# Side-chain swaps in a nanobody against a Mucilaginibacter protein

The target is an AraC-like ligand binding domain-containing protein from Mucilaginibacter.

Target sequence: MNTLTPFNMTELLHNDHYKIATIELAAGTNMPRHFSDCEGFLIVEKGSALLIYPGQTFELSSGSNLSIPPNEHHLIKVIEDFKAYLVLGNKSSVTFPNLS

Starting nanobody, numbered sequentially along the chain: QVQLQESGGGLEQAGDSLRLSCAASGLTRTIPILGWFRQAPGKEREFVAYINSFFNSTYYTNSVKGRFTISRDNAKNTVYLQMNSLKPEDTAVYYCARIRYIEGSLSADYVDYWGQGTQVTVSS

Predicted structure:
């Protein structure tokens, strides 16, 4: 059964250097436009999504992994129930401009 | 099982300050998104503020911006709401909440765990 929770986050690790969380999104939902102040790294466990930058779109699927450049706005459109791991620097901040 | 326990409510005069605390327990992993809702008599619960400790970000409803500050002590797994320049309109039961969603306007429907609430009363 597809849940109605569009965005589930669980922190797995937070040490003095980096932090790791899982991110889960249901099919047909979006992670709205956002950016980080430091480089991040994304590792897709399952599902599929589009990672959309202003001039480029990446298809994500199980096994996909890539760095997320700092200060570049992007969004994620989820196609199939999606789970990924996000690695950020310990003090990284992520901003969702449309929510502030 | 997640448990949220609020404390710090009370009776204040307009212009005063008050600090609410919310202790989270019953978790094996850190909860990244915690926040506060409030419910005035005869009204629905409304969003006040949340903190996402993984994204290191905070968000506030417009009526409290500049007056309220949310913060978190991860070692104690405790969230605070510092309420300055209190107004009679801030009178409500304040609820600590675990929030599962961060898109658009926040609704009580996106909360999966509530505390029992703490009363804040502000007289003019």
């Amino acid at each position: 059964m597809n849940t109605l929770t569009p965005f589930n986050m669980t922190e797995l690790l937070h040490n003095d250097h980096y932090k790791i969380a899982t991110i889960e999104l249901a099919a047909g939902t979006n992670m709205p436009r956002h950016f980080s102040d430091c480089e991040g790294f994304l590792i897709v466990e399952k599902g599929s999504a589009l990672l959309i930058y202003p001039g480029q779109t990446f298809e994500l699927s199980s096994g996909s992994n890539l760095s997320i450049p700092p200060n570049e706005h992007h969004l994620i459109k989820v196609i199939e129930d999606f789970k990924a791991y996000l690695v950020l620097g310990n003090k990284s901040s992520v901003t969702f401009p449309n929510l502030s | 099982q997640v448990q949220l326990q609020e404390s710090g409510g009370g009776l204040e005069q307009a212009g005063d300050s008050l600090r609410l605390s919310c202790a989270a327990s019953g978790l094996t992993r850190t909860i990244p998104i915690l926040g506060w809702f409030r419910q005035a008599p005869g009204k629905e619960r409304e969003f006040v503020a949340y903190i996402n400790s993984f994204f290191n970000s905070t968000y506030y409803t417009n009526s409290v911006k500049g007056r309220f500050t949310i913060s978190r002590d991860n070692a104690k797994n405790t969230v605070y709401l510092q309420m300055n320049s209190l107004k009679p309109e801030d009178t409500a039961v304040y609820y600590c909440a675990r929030i599962r969603y961060i898109e658009g306007s926040l609704s009580a429907d996106y909360v999966d765990y509530w505390g029992q609430g703490t009363q804040v009363t502000v007289s003019s």

All structures and outcomes here are computed predictions, and none has been measured.

## CDR2 and its neighbours

Against the starting design, F55I likely loses heavily on binding. In the binder's CDR2, F55 rests against target M9, M31, V94 and F96 and shares a backbone hydrogen bond with V94. With isoleucine, the binder cannot be placed reliably. Hydrophobicity alone seems insufficient, perhaps because a side chain branched so near the backbone fits poorly.

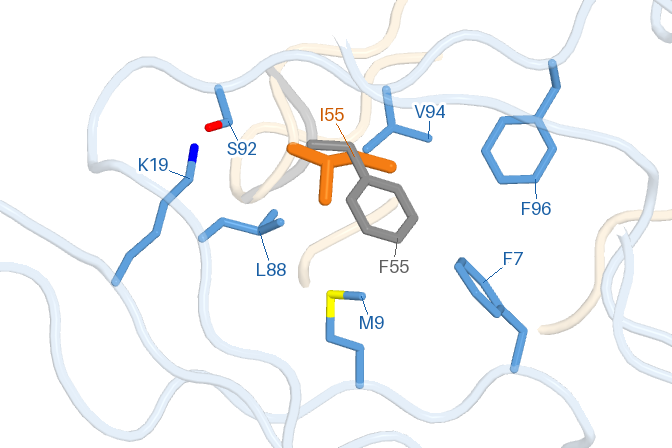
F55I near target M9, V94 and F96, with the old side chain gray, the new one orange and target residues blue. In every panel, a dashed line is a polar contact in that particular model; the text follows the consensus of the predictions, so the two can differ.

The candidate combining N52Q in CDR2 with I102L and D109T in CDR3 is predicted to be better able to bind. Q52 grazes target F7 as well as M9, while position 102 keeps target F96 and trades F7 for P32 and L99. Position 109 has no lasting contact in either form. Binder S57 gains a hydrogen bond to the target V94 backbone, although binder R29 and E103 lose packing. This comparison cannot apportion credit, and all three swaps enter the working design.

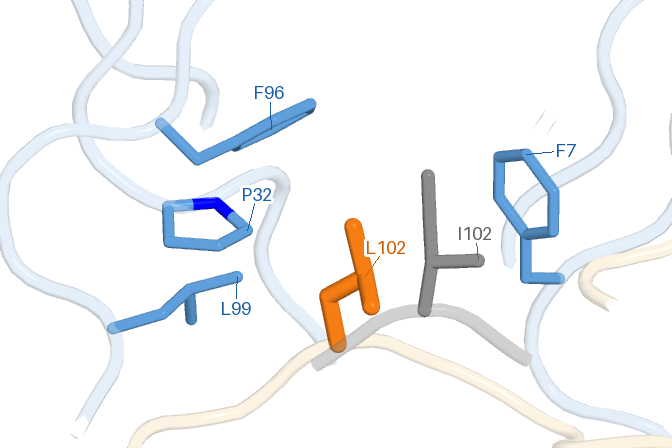
I102L beside target F7, P32, F96 and L99.

If S57R is made, the binder is expected to bind worse, so serine stays. Arginine reaches target F96 and the S100 backbone but gives up the bond to V94, and binder Y59 lets go of target L99. A short hydrogen-bond donor appears to suit this CDR2 site better.

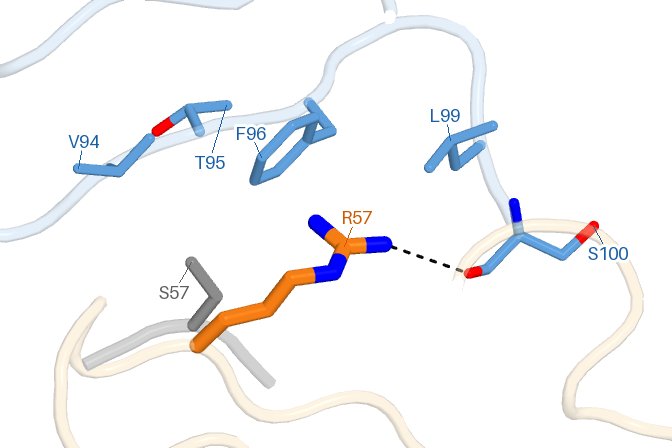
S57R with target V94, F96, L99 and S100.

Against the working design, the reversion Q52N likely loses on binding. The shorter amide no longer reaches target F7, and the pose shifts. Despite some new packing, binder I31 and S57 lose their hydrogen bonds to the target backbone at M9 and V94. Glutamine is retained, and its extra methylene may help seat the binder.

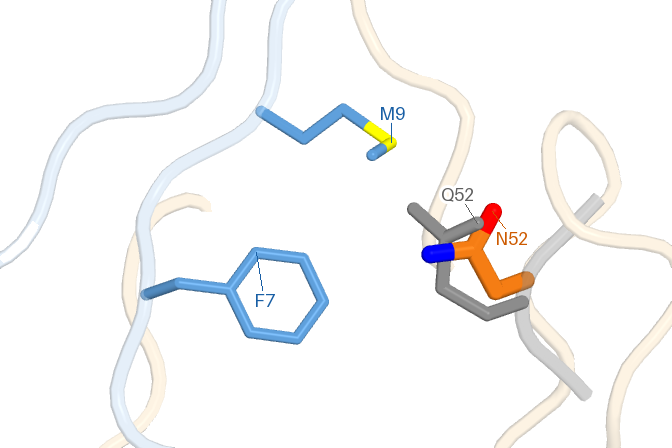
Q52N beside target F7 and M9.

The F55Q swap is predicted to leave the binder far less able to bind. Phenylalanine now touches target F7 alongside its earlier partners, whereas glutamine yields no dependable pose. A polar amide is probably costly to bury among these nonpolar groups.

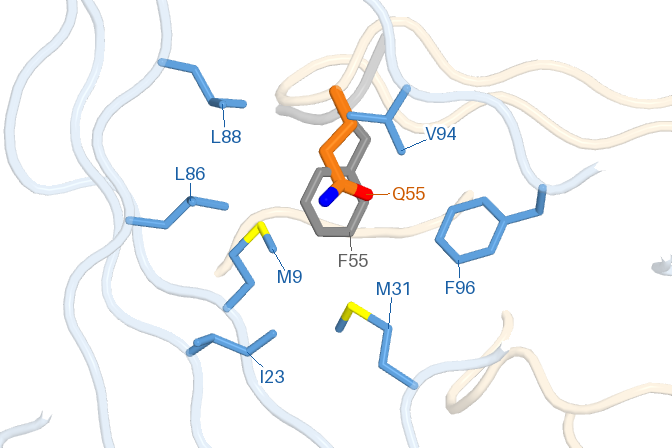
F55Q among target M9, M31, V94 and F96.

If F55E, Y59D and Y101L are made together, binding is expected to be far worse. Beforehand, binder Y59 lies against target L99 and S100, and Y101 in CDR3 against target P6. Afterwards, no convincing complex emerges. A buried charge at 55 is a plausible cause, though its effect is not isolated.

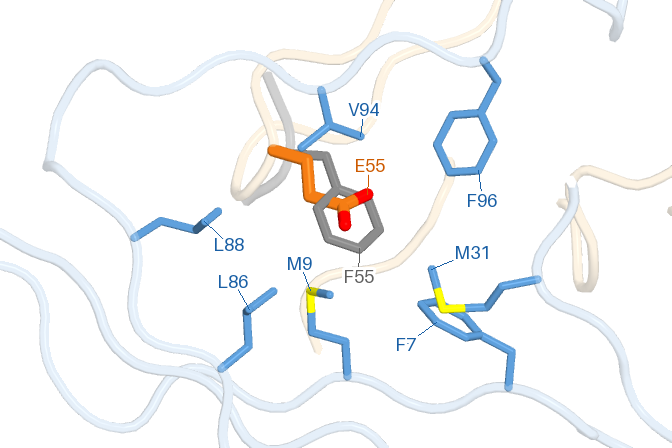
F55E among target F7, M9, V94 and F96.

## The loops around target residues 6 to 11

Compared with the working design, I33M in CDR1 likely loses on binding. Isoleucine leans on target F7, but methionine finds no stable partner, and binder L102 also parts from target L99. The more rigid side chain may hold the aromatic ring better.

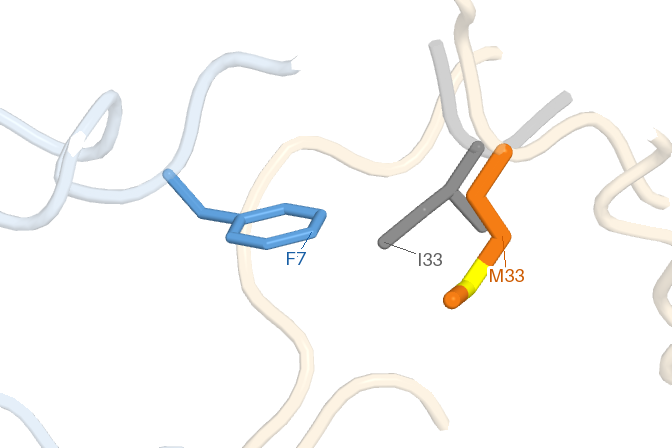
I33M next to target F7.

The candidate carrying Q52N, N56G and S105T is modelled as less able to bind. Glycine removes packing against target S93, and T105 in CDR3 loses a faint contact with target S100. The bond from binder S57 to target V94 disappears, as with Q52N alone, so the reversion could explain the decline by itself.

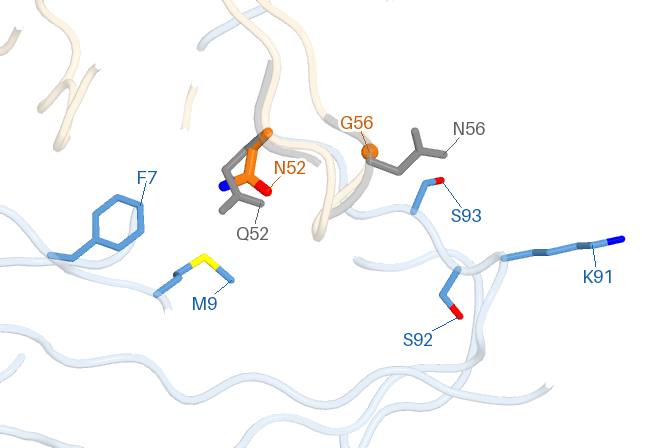
N56G and Q52N with target F7, M9 and S93.

With R29Y in CDR1 and R100L and E103T in CDR3, the binder is expected to bind worse. Y29 keeps the backbone pairing with target E11 but lacks arginine's side-chain bond to it. L100 still meets target P6 but loses the backbone bond to F7, while position 103 remains peripheral. The missing hydrogen bonds may account for the result.

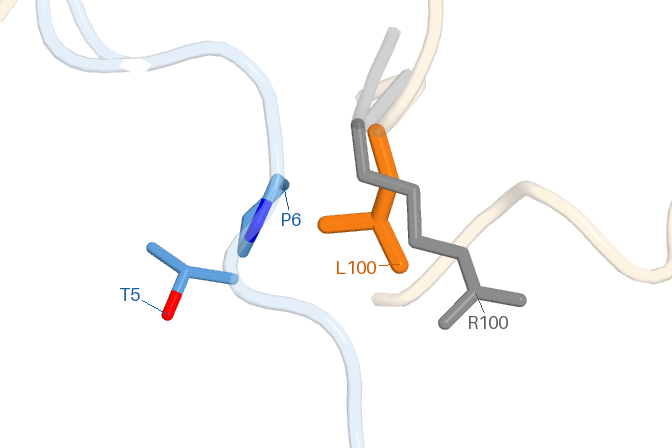
R100L beside target T5 and P6.

Against the working design, L102M likely ties on binding. Methionine keeps target P32 and F96 and exchanges L99 for F7, while binder Y101 picks up target L4. This nonpolar patch seems to accept either side chain, and leucine stays.

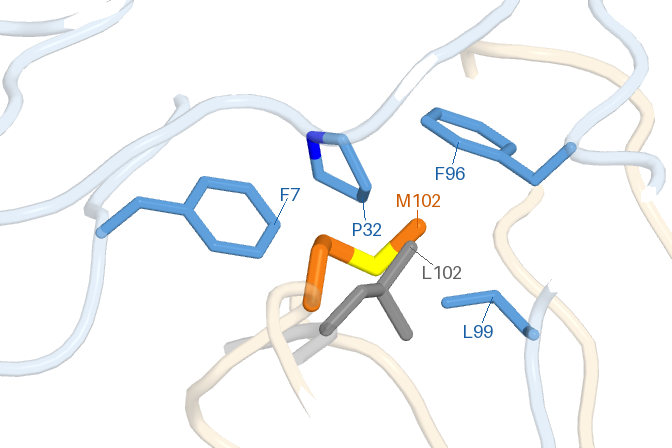
L102M with target F7, P32, F96 and L99.

The combination of T30F, N56Y and Y113T is predicted to leave the binder less able to bind. In CDR1, F30 settles on target N8, which threonine only brushes. Y56 keeps target S93 and adds K91 and a hydrogen bond to the N90 backbone, while position 113 in CDR3 stays disengaged. These contacts do not explain the decline.

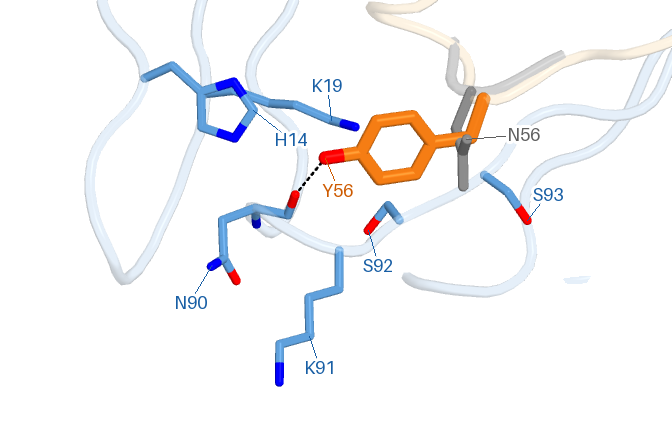
N56Y near target N90, K91 and S93.

## The hydrophobic pair in CDR2

If F54K is made, the binder is expected to bind far worse. F54 nestles among target M9, K19, I20, A21, L86 and L88, and its backbone bonds to K19. Lysine gives no trustworthy pose, presumably because it brings a positive charge into largely nonpolar surroundings beside another lysine.

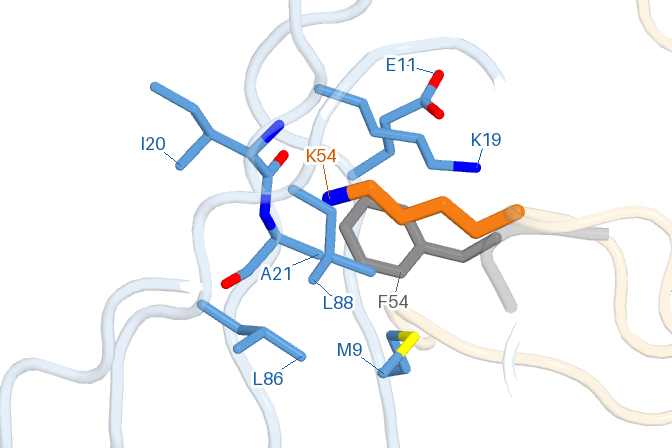
F54K laid onto the earlier design's pose, with target M9, K19, A21 and L88.

Against the working design, F55L likely wins on binding and is carried forward. Leucine keeps target M9, V94 and F96 and the backbone bond to V94, but releases F7 and M31. Binder E103 gains target P32, and binder F54 loses target L86. The contacts alone do not explain the gain. Leucine branches farther from the backbone than isoleucine and is smaller than phenylalanine, so it may fit with less strain than either.

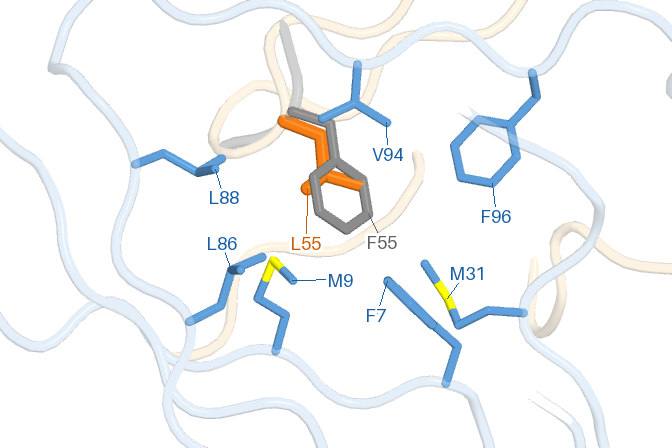
F55L among target F7, M9, M31, V94 and F96.

## CDR3 and the ends of the target chain

The L106I swap is predicted to leave the binder better able to bind, and it joins the working design. Both isomers rest on target L99, but neighbouring binder S105 now hydrogen-bonds to target S100. Binder Q52, R100 and L102 lose contacts with target F7, L4 and P32, respectively. Isoleucine may act indirectly, settling CDR3 against the target's C-terminal loop.

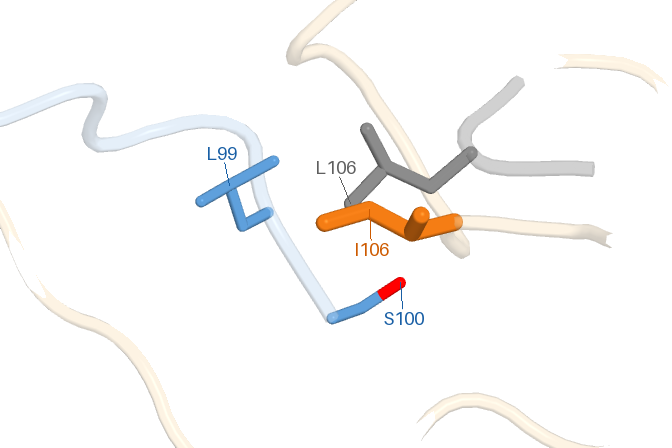
L106I beside target L99 and S100.

If N56T, L102M and E103F are made, binding is expected to be far worse. F103 spreads over target F7, M31, P32, F96 and L99, where glutamate makes little contact, and M102 keeps leucine's partners. However, T56 loses the hydrogen bond to target S93, binder G104 loses its backbone bond to target S100, and binder R29 and Y50 lose packing. The added nonpolar contact apparently cannot repay these losses.

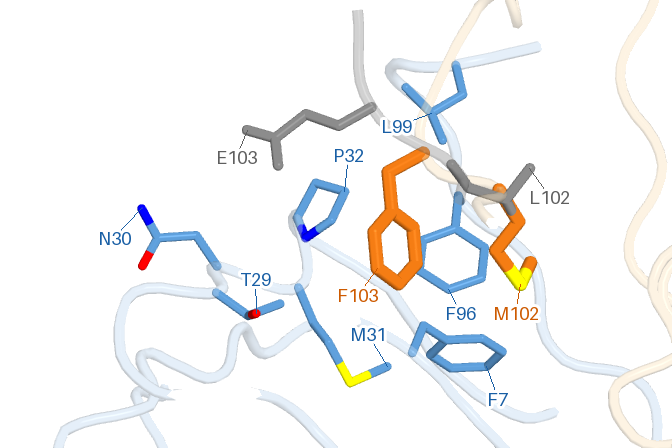
E103F and L102M with target F7, P32, F96 and L99, the old binder laid onto the new pose.

Against the working design, the candidate with R29K, Y101R and G104T likely loses on binding. Lysine gives up packing on target T10 and the bond to the E11 backbone, and R101 leaves target L4. T104 still bonds to target S100 but no longer to N98, and binder S105 loses its hydrogen bond. Glycine's flexibility may matter here, though any of the swaps could contribute.

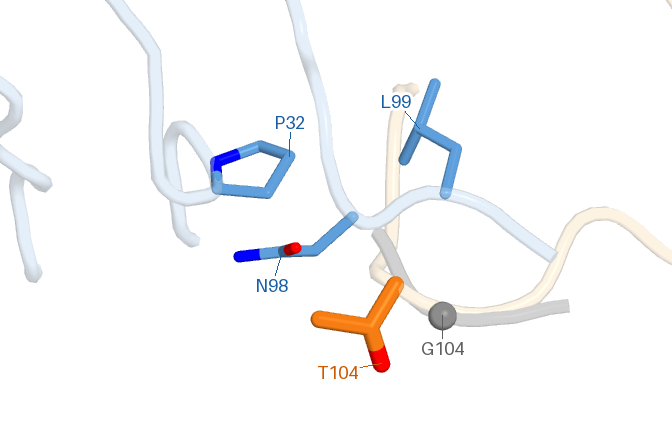
G104T with target P32, N98 and L99, the old binder laid onto the new pose.

## The interface as a whole

The best design carries N52Q, F55L, I102L, L106I and D109T, and is predicted to bind far better than the start.

Final sequence: QVQLQESGGGLEQAGDSLRLSCAASGLTRTIPILGWFRQAPGKEREFVAYIQSFLNSTYYTNSVKGRFTISRDNAKNTVYLQMNSLKPEDTAVYYCARIRYLEGSISATYVDYWGQGTQVTVSS

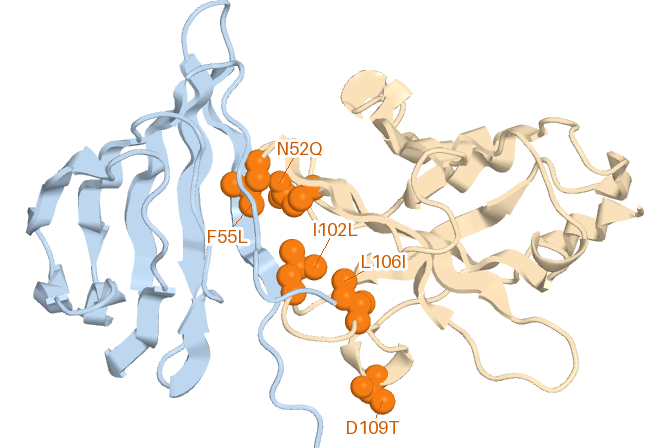
The final complex, with the target pale blue, the binder pale orange and side chains that differ from the start as orange spheres.

The predictions favor a hydrophobic pair in CDR2, with phenylalanine at 54 against target M9, A21 and L88, and leucine at 55 against target M9, V94 and F96. Around this pair they prefer glutamine at 52, serine at 57 and isoleucine at 33. In CDR3 they accept leucine or methionine at 102 and prefer isoleucine at 106, over target L99. Binder R29, N56 and G104 supply hydrogen bonds that seem worth preserving, although that evidence comes only from combined swaps.

The predictions argue most strongly against lysine at 54 and polar or β-branched side chains at 55. They also discourage extra bulk that gains contact at the expense of existing hydrogen bonds to the target backbone.